The target is a DUF86 domain-containing protein from unclassified Halobacteriales.

Target sequence: MTDRTVAAEKLRLVDQYTDELREMRDVPRDEYLADVMRQRAVERSFMNAIQACIDIAEHVRATEGLAPDGTSKEAVEALGDAGIVSAETESRLIEAVGFRNVLAHRYGSIDHDVVYDLLHEDVAWLERFKREVARWLAE

Starting minibinder: SIEPYLTDAARKEQVAFLKRKAAKLLAIAEAGGEGAEEALEDYELISRVLERYADSGSREAKLDIYIVYLQFRDD

The two are predicted to dock like this:
């Protein structure tokens, strides 16, 4: 069965990094594109938030016996199949796994316009993931 | 580690927040308009974890408070 303390520790991280992203996004695009330190902080907070979501999915998949060992994408799919997260949240997290991989492997070639767009669009799904998993843990 | 969020001081703040949230949700549910059924479900969840905490004060009850606090803090 899922260790609720371990899951809550990861949810706290999702909550923290989502707050950081919300605090950092309130700048014009031109200022963001010129601000290397903000760019790096945003990229790190995205990587950390997405990784915390992946870690939750892998923990829940394993401890609930939802699927055999597999990729991070497969762990996310298992949560969606079990109804722990909505199909919309599942879909966005699968896309975020890809984005995290880009951030991890391509630091010097990241398209900062794309990251700026995601900063203003993608944060809501992190809150939905947090809410959906928290509801499931509290049932 | 979540231990800083399970202290008595953190708990008092989380409980106070959840009581205020529950009051708002109950008002929405009683008004009977759009969102009333969801508000009632949320109110009942918050009430259950607050009652469990009041009854026992156990680590699991404290954890329930924190988890539900995380669920609702973004408002």
């Amino acid at each position: 069965m899922t260790d609720r303390t371990v899951a809550a520790e990861k949810l706290r991280l999702v909550d923290q990094y989502t707050d950081e992203l919300r605090e950092m996004r309130d700048v014009p695009r031109d200022e963001y594109l010129a601000d290397v330190m903000r760019q790096r902080a945003v990229e790190r907070s995205f990587m950390n938030a997405i990784q915390a979501c992946i870690d939750i999915a892998e923990h829940v998949r394993a401890t609930e016996g939802l699927a055999p060992d597999g990729t991070s994408k497969e762990a996310v799919e298992a949560l969606g199949d079990a109804g722990i997260v909505s199909a919309e949240t599942e879909s966005r997290l699968i896309e975020a796994v890809g984005f995290r991989n880009v951030l991890a492997h391509r630091y010097g070639s990241i398209d900062h316009d794309v990251v700026y767009d995601l900063l203003h669009e993608d944060v809501a799904w992190l809150e939905r993931f947090k809410r959906e998993v928290a509801r499931w843990l509290a049932e | 580690s979540i231990e800083p969020y399970l202290t008595d001081a953190a708990r008092k703040e989380q409980v106070a927040f959840l009581k205020r949230k529950a009051a708002k949700l109950l008002a929405i549910a009683e008004a009977g308009g759009e969102g009333a059924e969801e508000a009632l479900e949320d109110y009942e969840l918050i009430s259950r974890v607050l009652e469990r905490y009041a009854d026992s004060g156990s680590r699991e009850a404290k954890l329930d408070i924190y988890i539900v606090y995380l669920q609702f803090r973004d408002d």

None of these binders was made or assayed, so every structure and outcome described is a prediction.

The first candidate carried Arg48Leu + Leu70Asn + Arg73His. Binder Arg48, in helix 2, had grazed target Ala138. Leu70, in helix 3, had packed on target Leu11 and Asp15, with a backbone hydrogen bond to Lys130, and loop residue Arg73 had formed salt bridges with target Asp15 and Asp19. The candidate was far inferior by the score, and the starting design remained the incumbent. No reliable bound structure emerged. Giving up a hydrophobic side chain and a charged anchor together may have been too costly, though no one edit could be blamed.

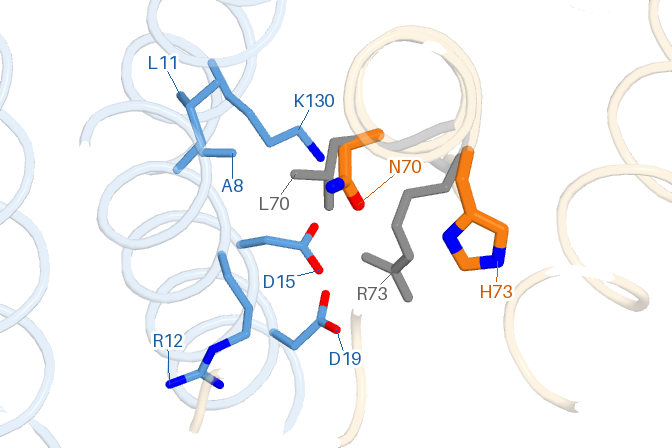
Leu70Asn and Arg73His overlaid on the earlier pose near target Leu11, Asp15, Asp19 and Lys130, with old side chains gray, new ones orange and target residues blue. Throughout, dashed lines are the polar contacts of just the one model drawn; only those that persist from model to model count as bonds in the text.

Leu45Ile + Arg59Gln + Leu70Val again replaced the binder leucine lying on target Leu11 and Asp15. Leu45, in helix 2, had only brushed target Ala138, and Arg59, in helix 3, target Thr5. By the score this candidate was far inferior too, and it could not be placed on the target with confidence. Valine is hydrophobic but shorter than leucine and less suited to a helix, which might have mattered, although the other edits clouded the reading.

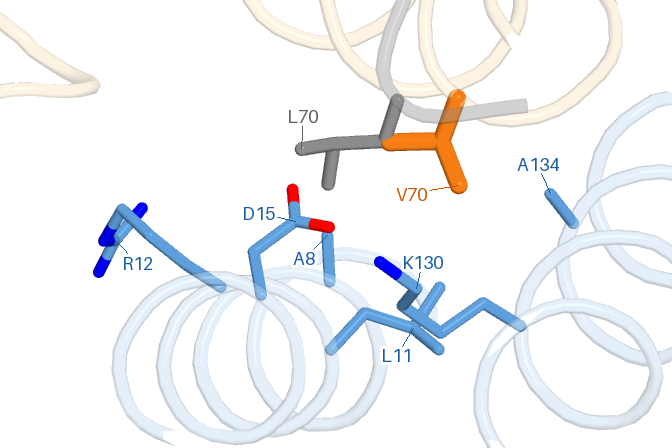
Leu70Val near target Leu11, Asp15 and Lys130.

Tyr66Phe removed the hydroxyl from a helix 3 residue in light contact with target Ala8 and Arg12. The score put it about level with the incumbent, which was retained. Phe66 packed on both residues, and binder Tyr5 gained a hydrogen bond to target Arg12. The hydroxyl seemed dispensable, and the added contacts brought no clear benefit.

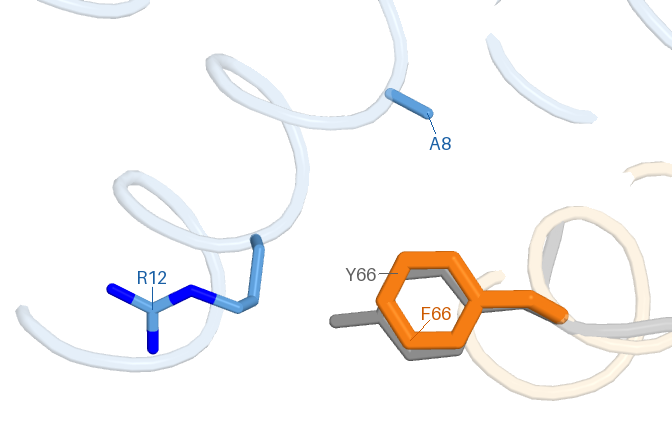
Tyr66Phe beside target Ala8 and Arg12.

Ile2Asn changed the binder's N-terminal loop, where isoleucine had rested on target Thr5, Ala8, Glu9 and Arg12. The result was far inferior by the score, with no dependable binding pose. Even polar residues offer nonpolar carbon along their side chains, and isoleucine probably covered this surface in a way that a small amide could not.

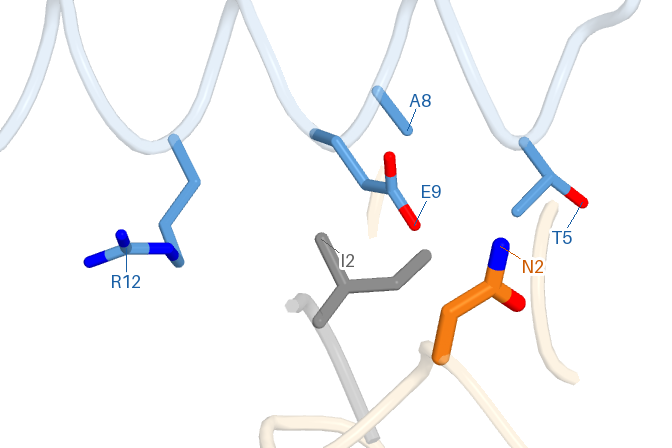
Ile2Asn overlaid on the earlier pose, by target Thr5, Ala8, Glu9 and Arg12.

Arg59Leu put a hydrophobic residue where helix 3 had just reached target Thr5. This candidate was inferior by the score and was dropped. Leu59 made no consistent contact with the target. So faint a contact hardly explained the decline, though an exposed position may simply suit a charged side chain better.

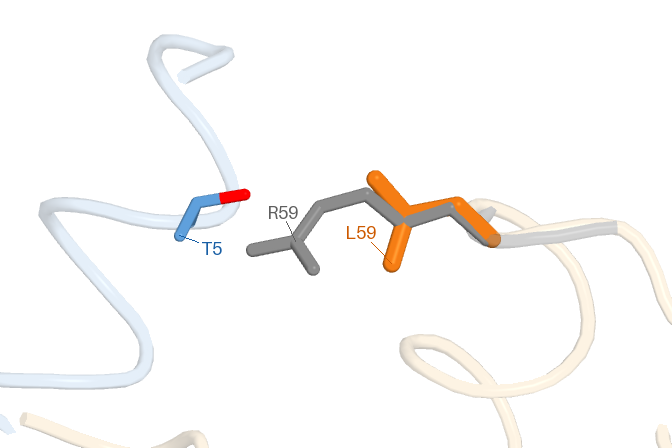
Arg59Leu near target Thr5.

Val68Ile added one carbon to a helix 3 residue that had skimmed target Ala138. The score judged it inferior to the incumbent. Ile68 did pack on Ala138, while target Arg135 gained binder Leu45 as a partner and lost binder Gln71. The larger side chain may have nudged its neighbours, but the contacts offered no clear cause.

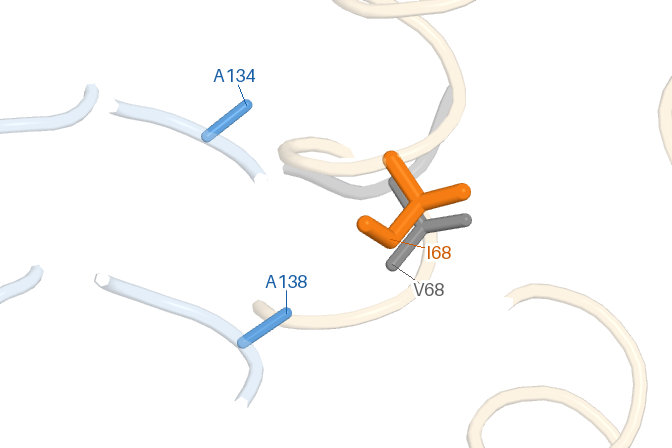
Val68Ile near target Ala134 and Ala138.

Ile67Leu + Val68Ala + Arg73Lys came next. Binder Ile67, in helix 3, had packed on target Ala8, Ala134 and Leu137, Val68 had grazed Ala138, and Arg73 had paired with Asp15 and Asp19. The combination proved inferior by the score. Lys73 kept both salt bridges, but Leu67 no longer reached Ala8, Ala68 had no steady partner, and binder Leu70 lost its backbone hydrogen bond to target Lys130. Looser packing along helix 3 was a plausible cause, though the edits could not be separated.

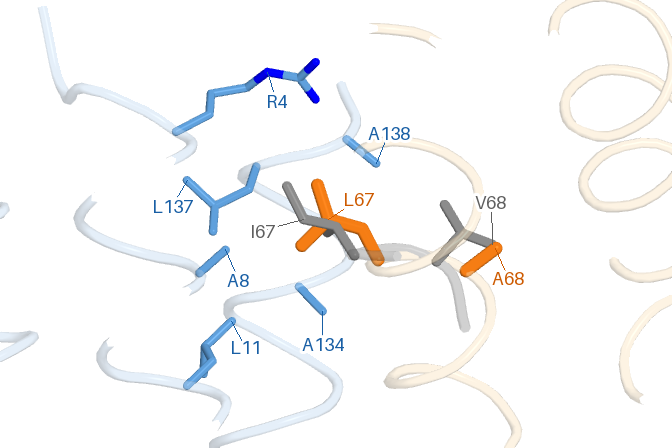
Ile67Leu and Val68Ala near target Ala8, Ala134, Leu137 and Ala138.

Leu45Phe enlarged the helix 2 residue that had lain just within reach of target Ala138. This candidate was superior by the score and became the incumbent. Phe45 packed on target Arg135. An aromatic ring offers a broad face to an arginine side chain, and it probably turned a marginal position into a useful contact.

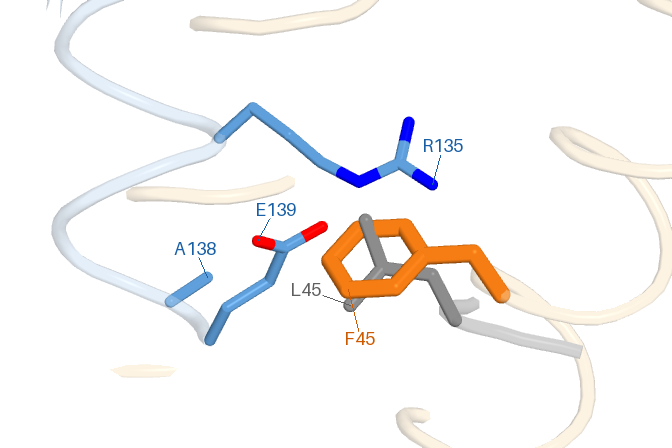
Leu45Phe near target Arg135, Ala138 and Glu139.

Ile2Asp placed a negative charge on the loop residue that, in the new incumbent, packed on target Ala8, Glu9 and Arg12. It came out far inferior by the score, and its placement on the target was uncertain. Aspartate might have paired with Arg12, but it would also have sat near Glu9. Since neutral asparagine had fared similarly, lost hydrophobic packing was the simpler explanation.

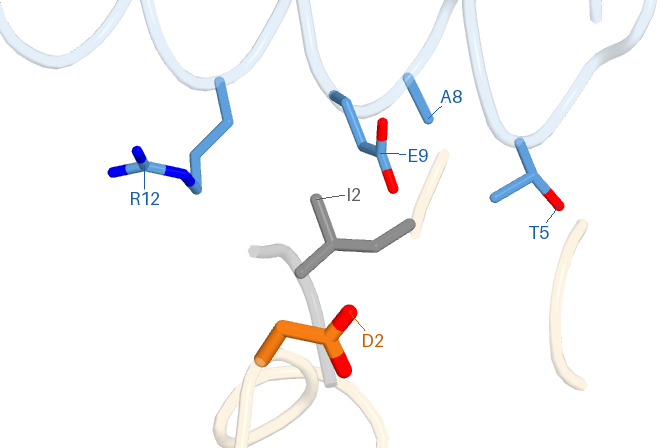
Ile2Asp overlaid on the earlier pose, by target Ala8, Glu9 and Arg12.

Asp64Gln neutralized a helix 3 residue that had formed a salt bridge with target Arg4. By the score it was superior, and it joined Phe45 in the incumbent. Gln64 hydrogen-bonded to target Arg4 and to the backbone of Ala138, on which both it and binder Ile67 now packed. Glutamine is longer than aspartate and can donate as well as accept hydrogen bonds, which likely let it span two target helices.

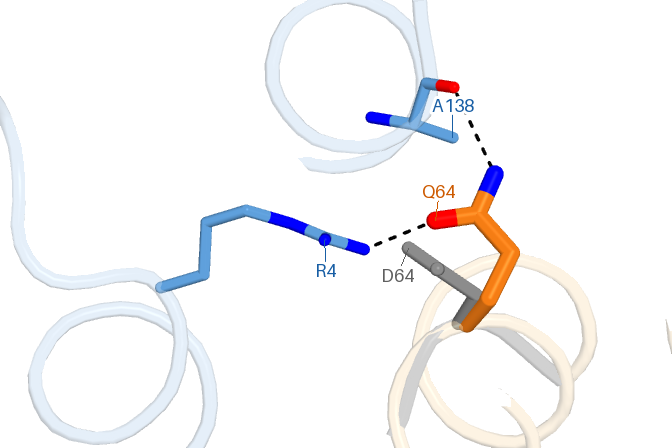
Asp64Gln with target Arg4 and Ala138.

Leu63Val + Leu70Val + Arg73Lys shortened three binder side chains. Leu63, in helix 3, had packed on target Arg4, Leu70 on Leu11 and Asp15, and Arg73 had bridged to Asp15 and Asp19. The score found this candidate far inferior. Val63 still met Arg4 and Lys73 kept its salt bridges, but Val70 packed on Asp15 and Lys130 and missed Leu11. Binder Gln64 lost its target contacts, while Phe45 and Tyr66 gained some. Two valines may have fitted the helix and the target less well, although neither was tested alone.

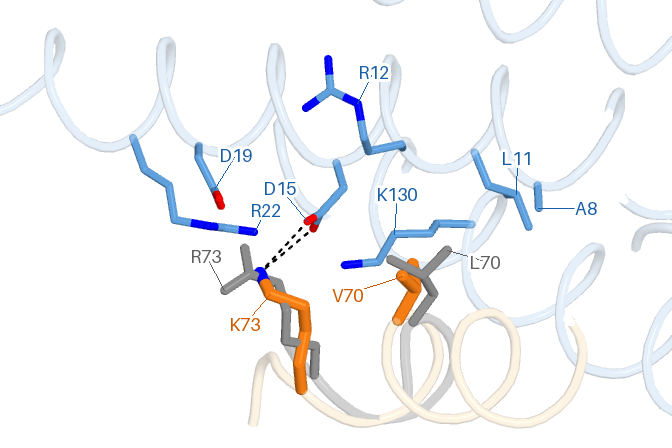
Arg73Lys and Leu70Val near target Leu11, Asp15, Asp19 and Lys130.

Arg73Glu reversed the charge of the loop residue that paired with target Asp15 and Asp19 but also lay near positive Arg22 and Lys130. It was inferior by the score, so arginine stayed. Glu73 found salt bridges with target Arg12 and Lys130, yet sat close to negative Asp15, and binder Leu70 lost its packing on that aspartate. This mixed patch offered partners to either charge, but seemed to suit a positive one better.

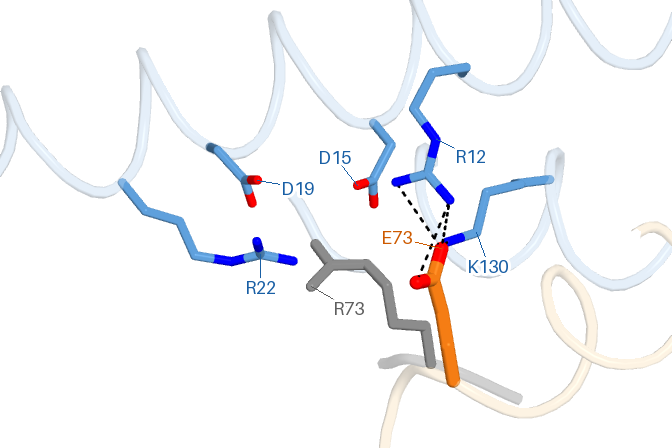
Arg73Glu among target Arg12, Asp15, Asp19, Arg22 and Lys130.

Leu70Gln changed only the helix 3 residue that packed on target Leu11 and Asp15. The candidate was far inferior by the score and yielded no trustworthy complex. Glutamine suits helices and could in principle keep the backbone hydrogen bond to target Lys130, so the loss pointed to leucine's nonpolar side chain. Together with the valine candidates, it suggested that both hydrophobicity and reach mattered here.

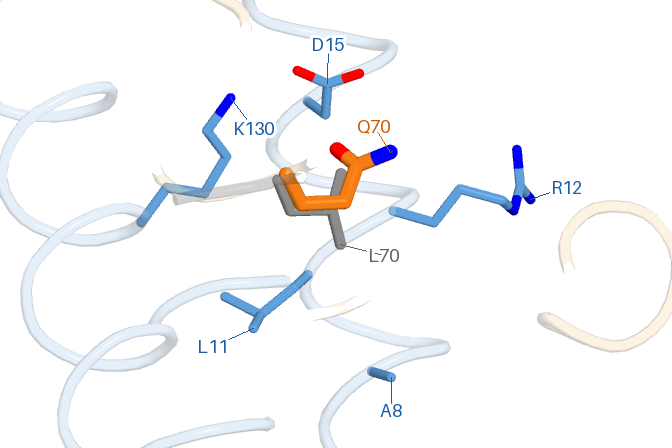
Leu70Gln overlaid on the earlier pose, by target Leu11, Asp15 and Lys130.

Tyr5Trp enlarged the ring in the binder's N-terminal loop that had packed on target Arg12. Against the incumbent, it was far inferior by the score. Trp5 spread over target Ala8, Glu9 and Arg12, and binder Ile2 lost its contacts with exactly those residues. The bulky indole had apparently displaced a better-fitting neighbour.

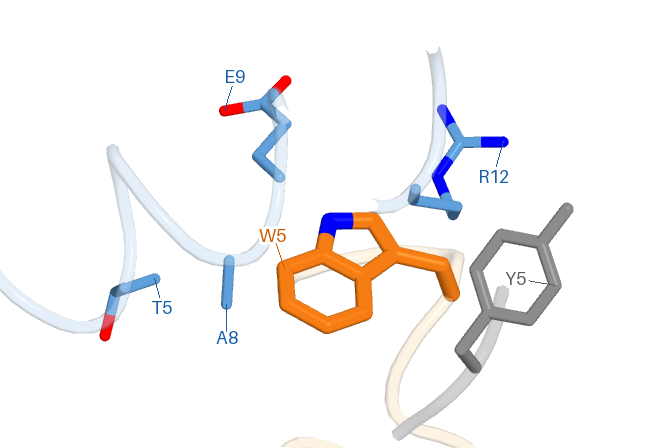
Tyr5Trp near target Ala8, Glu9 and Arg12, with the old binder overlaid on the new pose.

Leu63Phe introduced a ring where helix 3 had leaned on target Arg4. This too was far inferior by the score. Phe63 reached target Ala8 as well as Arg4, but binder Gln64 lost both of its hydrogen bonds to the target. The ring may have been too large to let helix 3 settle properly.

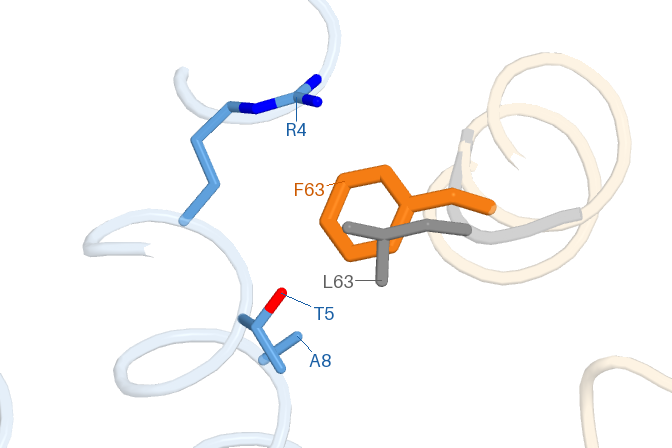
Leu63Phe near target Arg4, Thr5 and Ala8.

Tyr5His + Glu13Arg + Gln71Gly touched three parts of the binder. Tyr5 had packed on target Arg12, Glu13 in helix 1 had no regular target contact, and Gln71 in helix 3 had packed on target Arg131, Ala134 and Arg135. The score rated the candidate superior, and all three edits entered the incumbent. His5 and Gly71 made only light contacts, and Arg13 no steady ones. Elsewhere, binder Phe45 gained packing on target Ala138, Leu63 on Thr5 and Leu70 on Arg12, while Gln64 lost its target contacts. Smaller residues may have let the binder reseat itself, but no single edit could be credited.

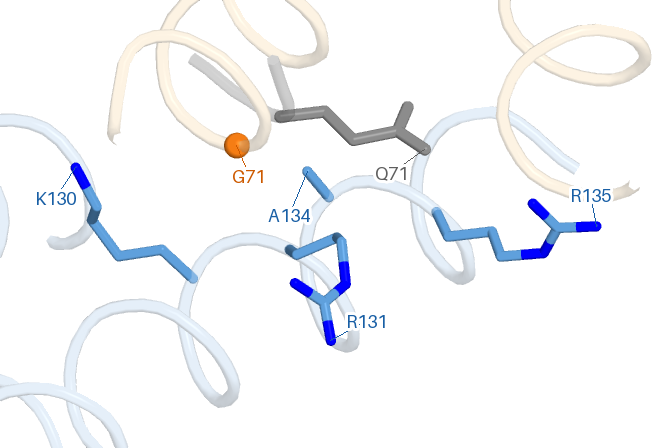
Gln71Gly near target Lys130, Arg131, Ala134 and Arg135.

Ile2Phe offered a larger hydrophobic residue to target Ala8, Glu9 and Arg12, on which isoleucine still packed. It was inferior by the score and was not kept. Phe2 packed on target Thr5 and Glu9, with a backbone hydrogen bond to Glu9, but left Ala8 and Arg12, and binder Leu63 lost its packing on target Arg4 and Thr5. The penalty was milder than for the polar edits, suggesting that hydrophobicity preserved the pose while isoleucine's shape fitted better.

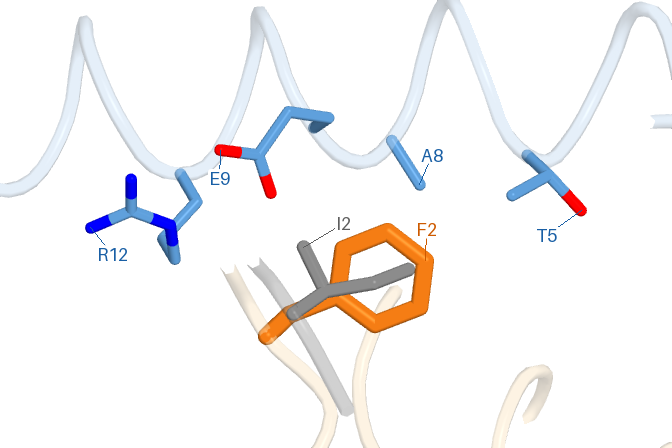
Ile2Phe near target Thr5, Ala8, Glu9 and Arg12.

The best design overall carried Tyr5His + Glu13Arg + Leu45Phe + Asp64Gln + Gln71Gly. It was far superior to the starting design by the score, and its interface was predicted with confidence.

Final sequence: SIEPHLTDAARKRQVAFLKRKAAKLLAIAEAGGEGAEEALEDYEFISRVLERYADSGSREAKLQIYIVYLGFRDD

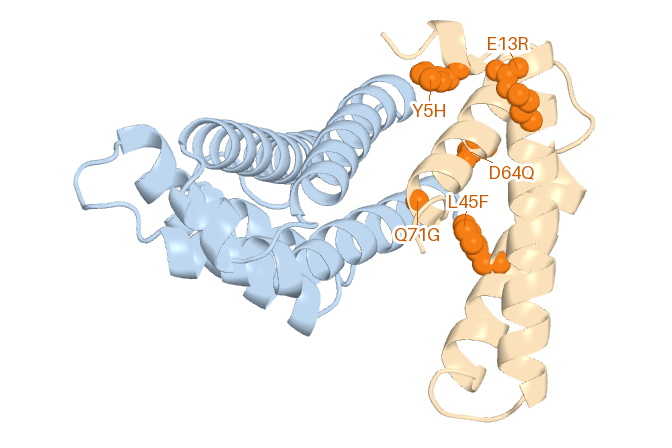
The whole final complex, with the target pale blue, the binder pale orange and side chains that differ from the start as orange spheres.

The predictions favored well-fitted aliphatic side chains at the centre of the interface. Binder Ile2 covered target Ala8, Glu9 and Arg12, and Leu70 covered Leu11, Arg12 and Asp15; every candidate that replaced either did worse. Binder Leu63 on target Arg4 and Thr5, and Ile67 on Arg4, Ala8, Ala134 and Leu137, completed this surface, although Ile67 was never edited alone.

Around it, the predictions favored an aromatic ring at binder position 45, against target Arg135, Ala138 and Glu139, and a positive residue at 73, facing target Asp15 and Asp19. Binder Glu38, Asp42, Arg48 and Asp74 added modelled salt bridges to target Arg131, Arg135, Glu139 and Lys130, respectively, though none was tested in isolation. Glutamine was preferred to aspartate at binder position 64, even though its hydrogen bonds did not last, and smaller residues at 5 and 71 were supported only as part of a combined change. The things to avoid, by these predictions, were polar residues at binder positions 2 and 70, a negative charge at 73, and extra bulk at 2, 5, 63 and 68, where new contacts came at the expense of a neighbour's.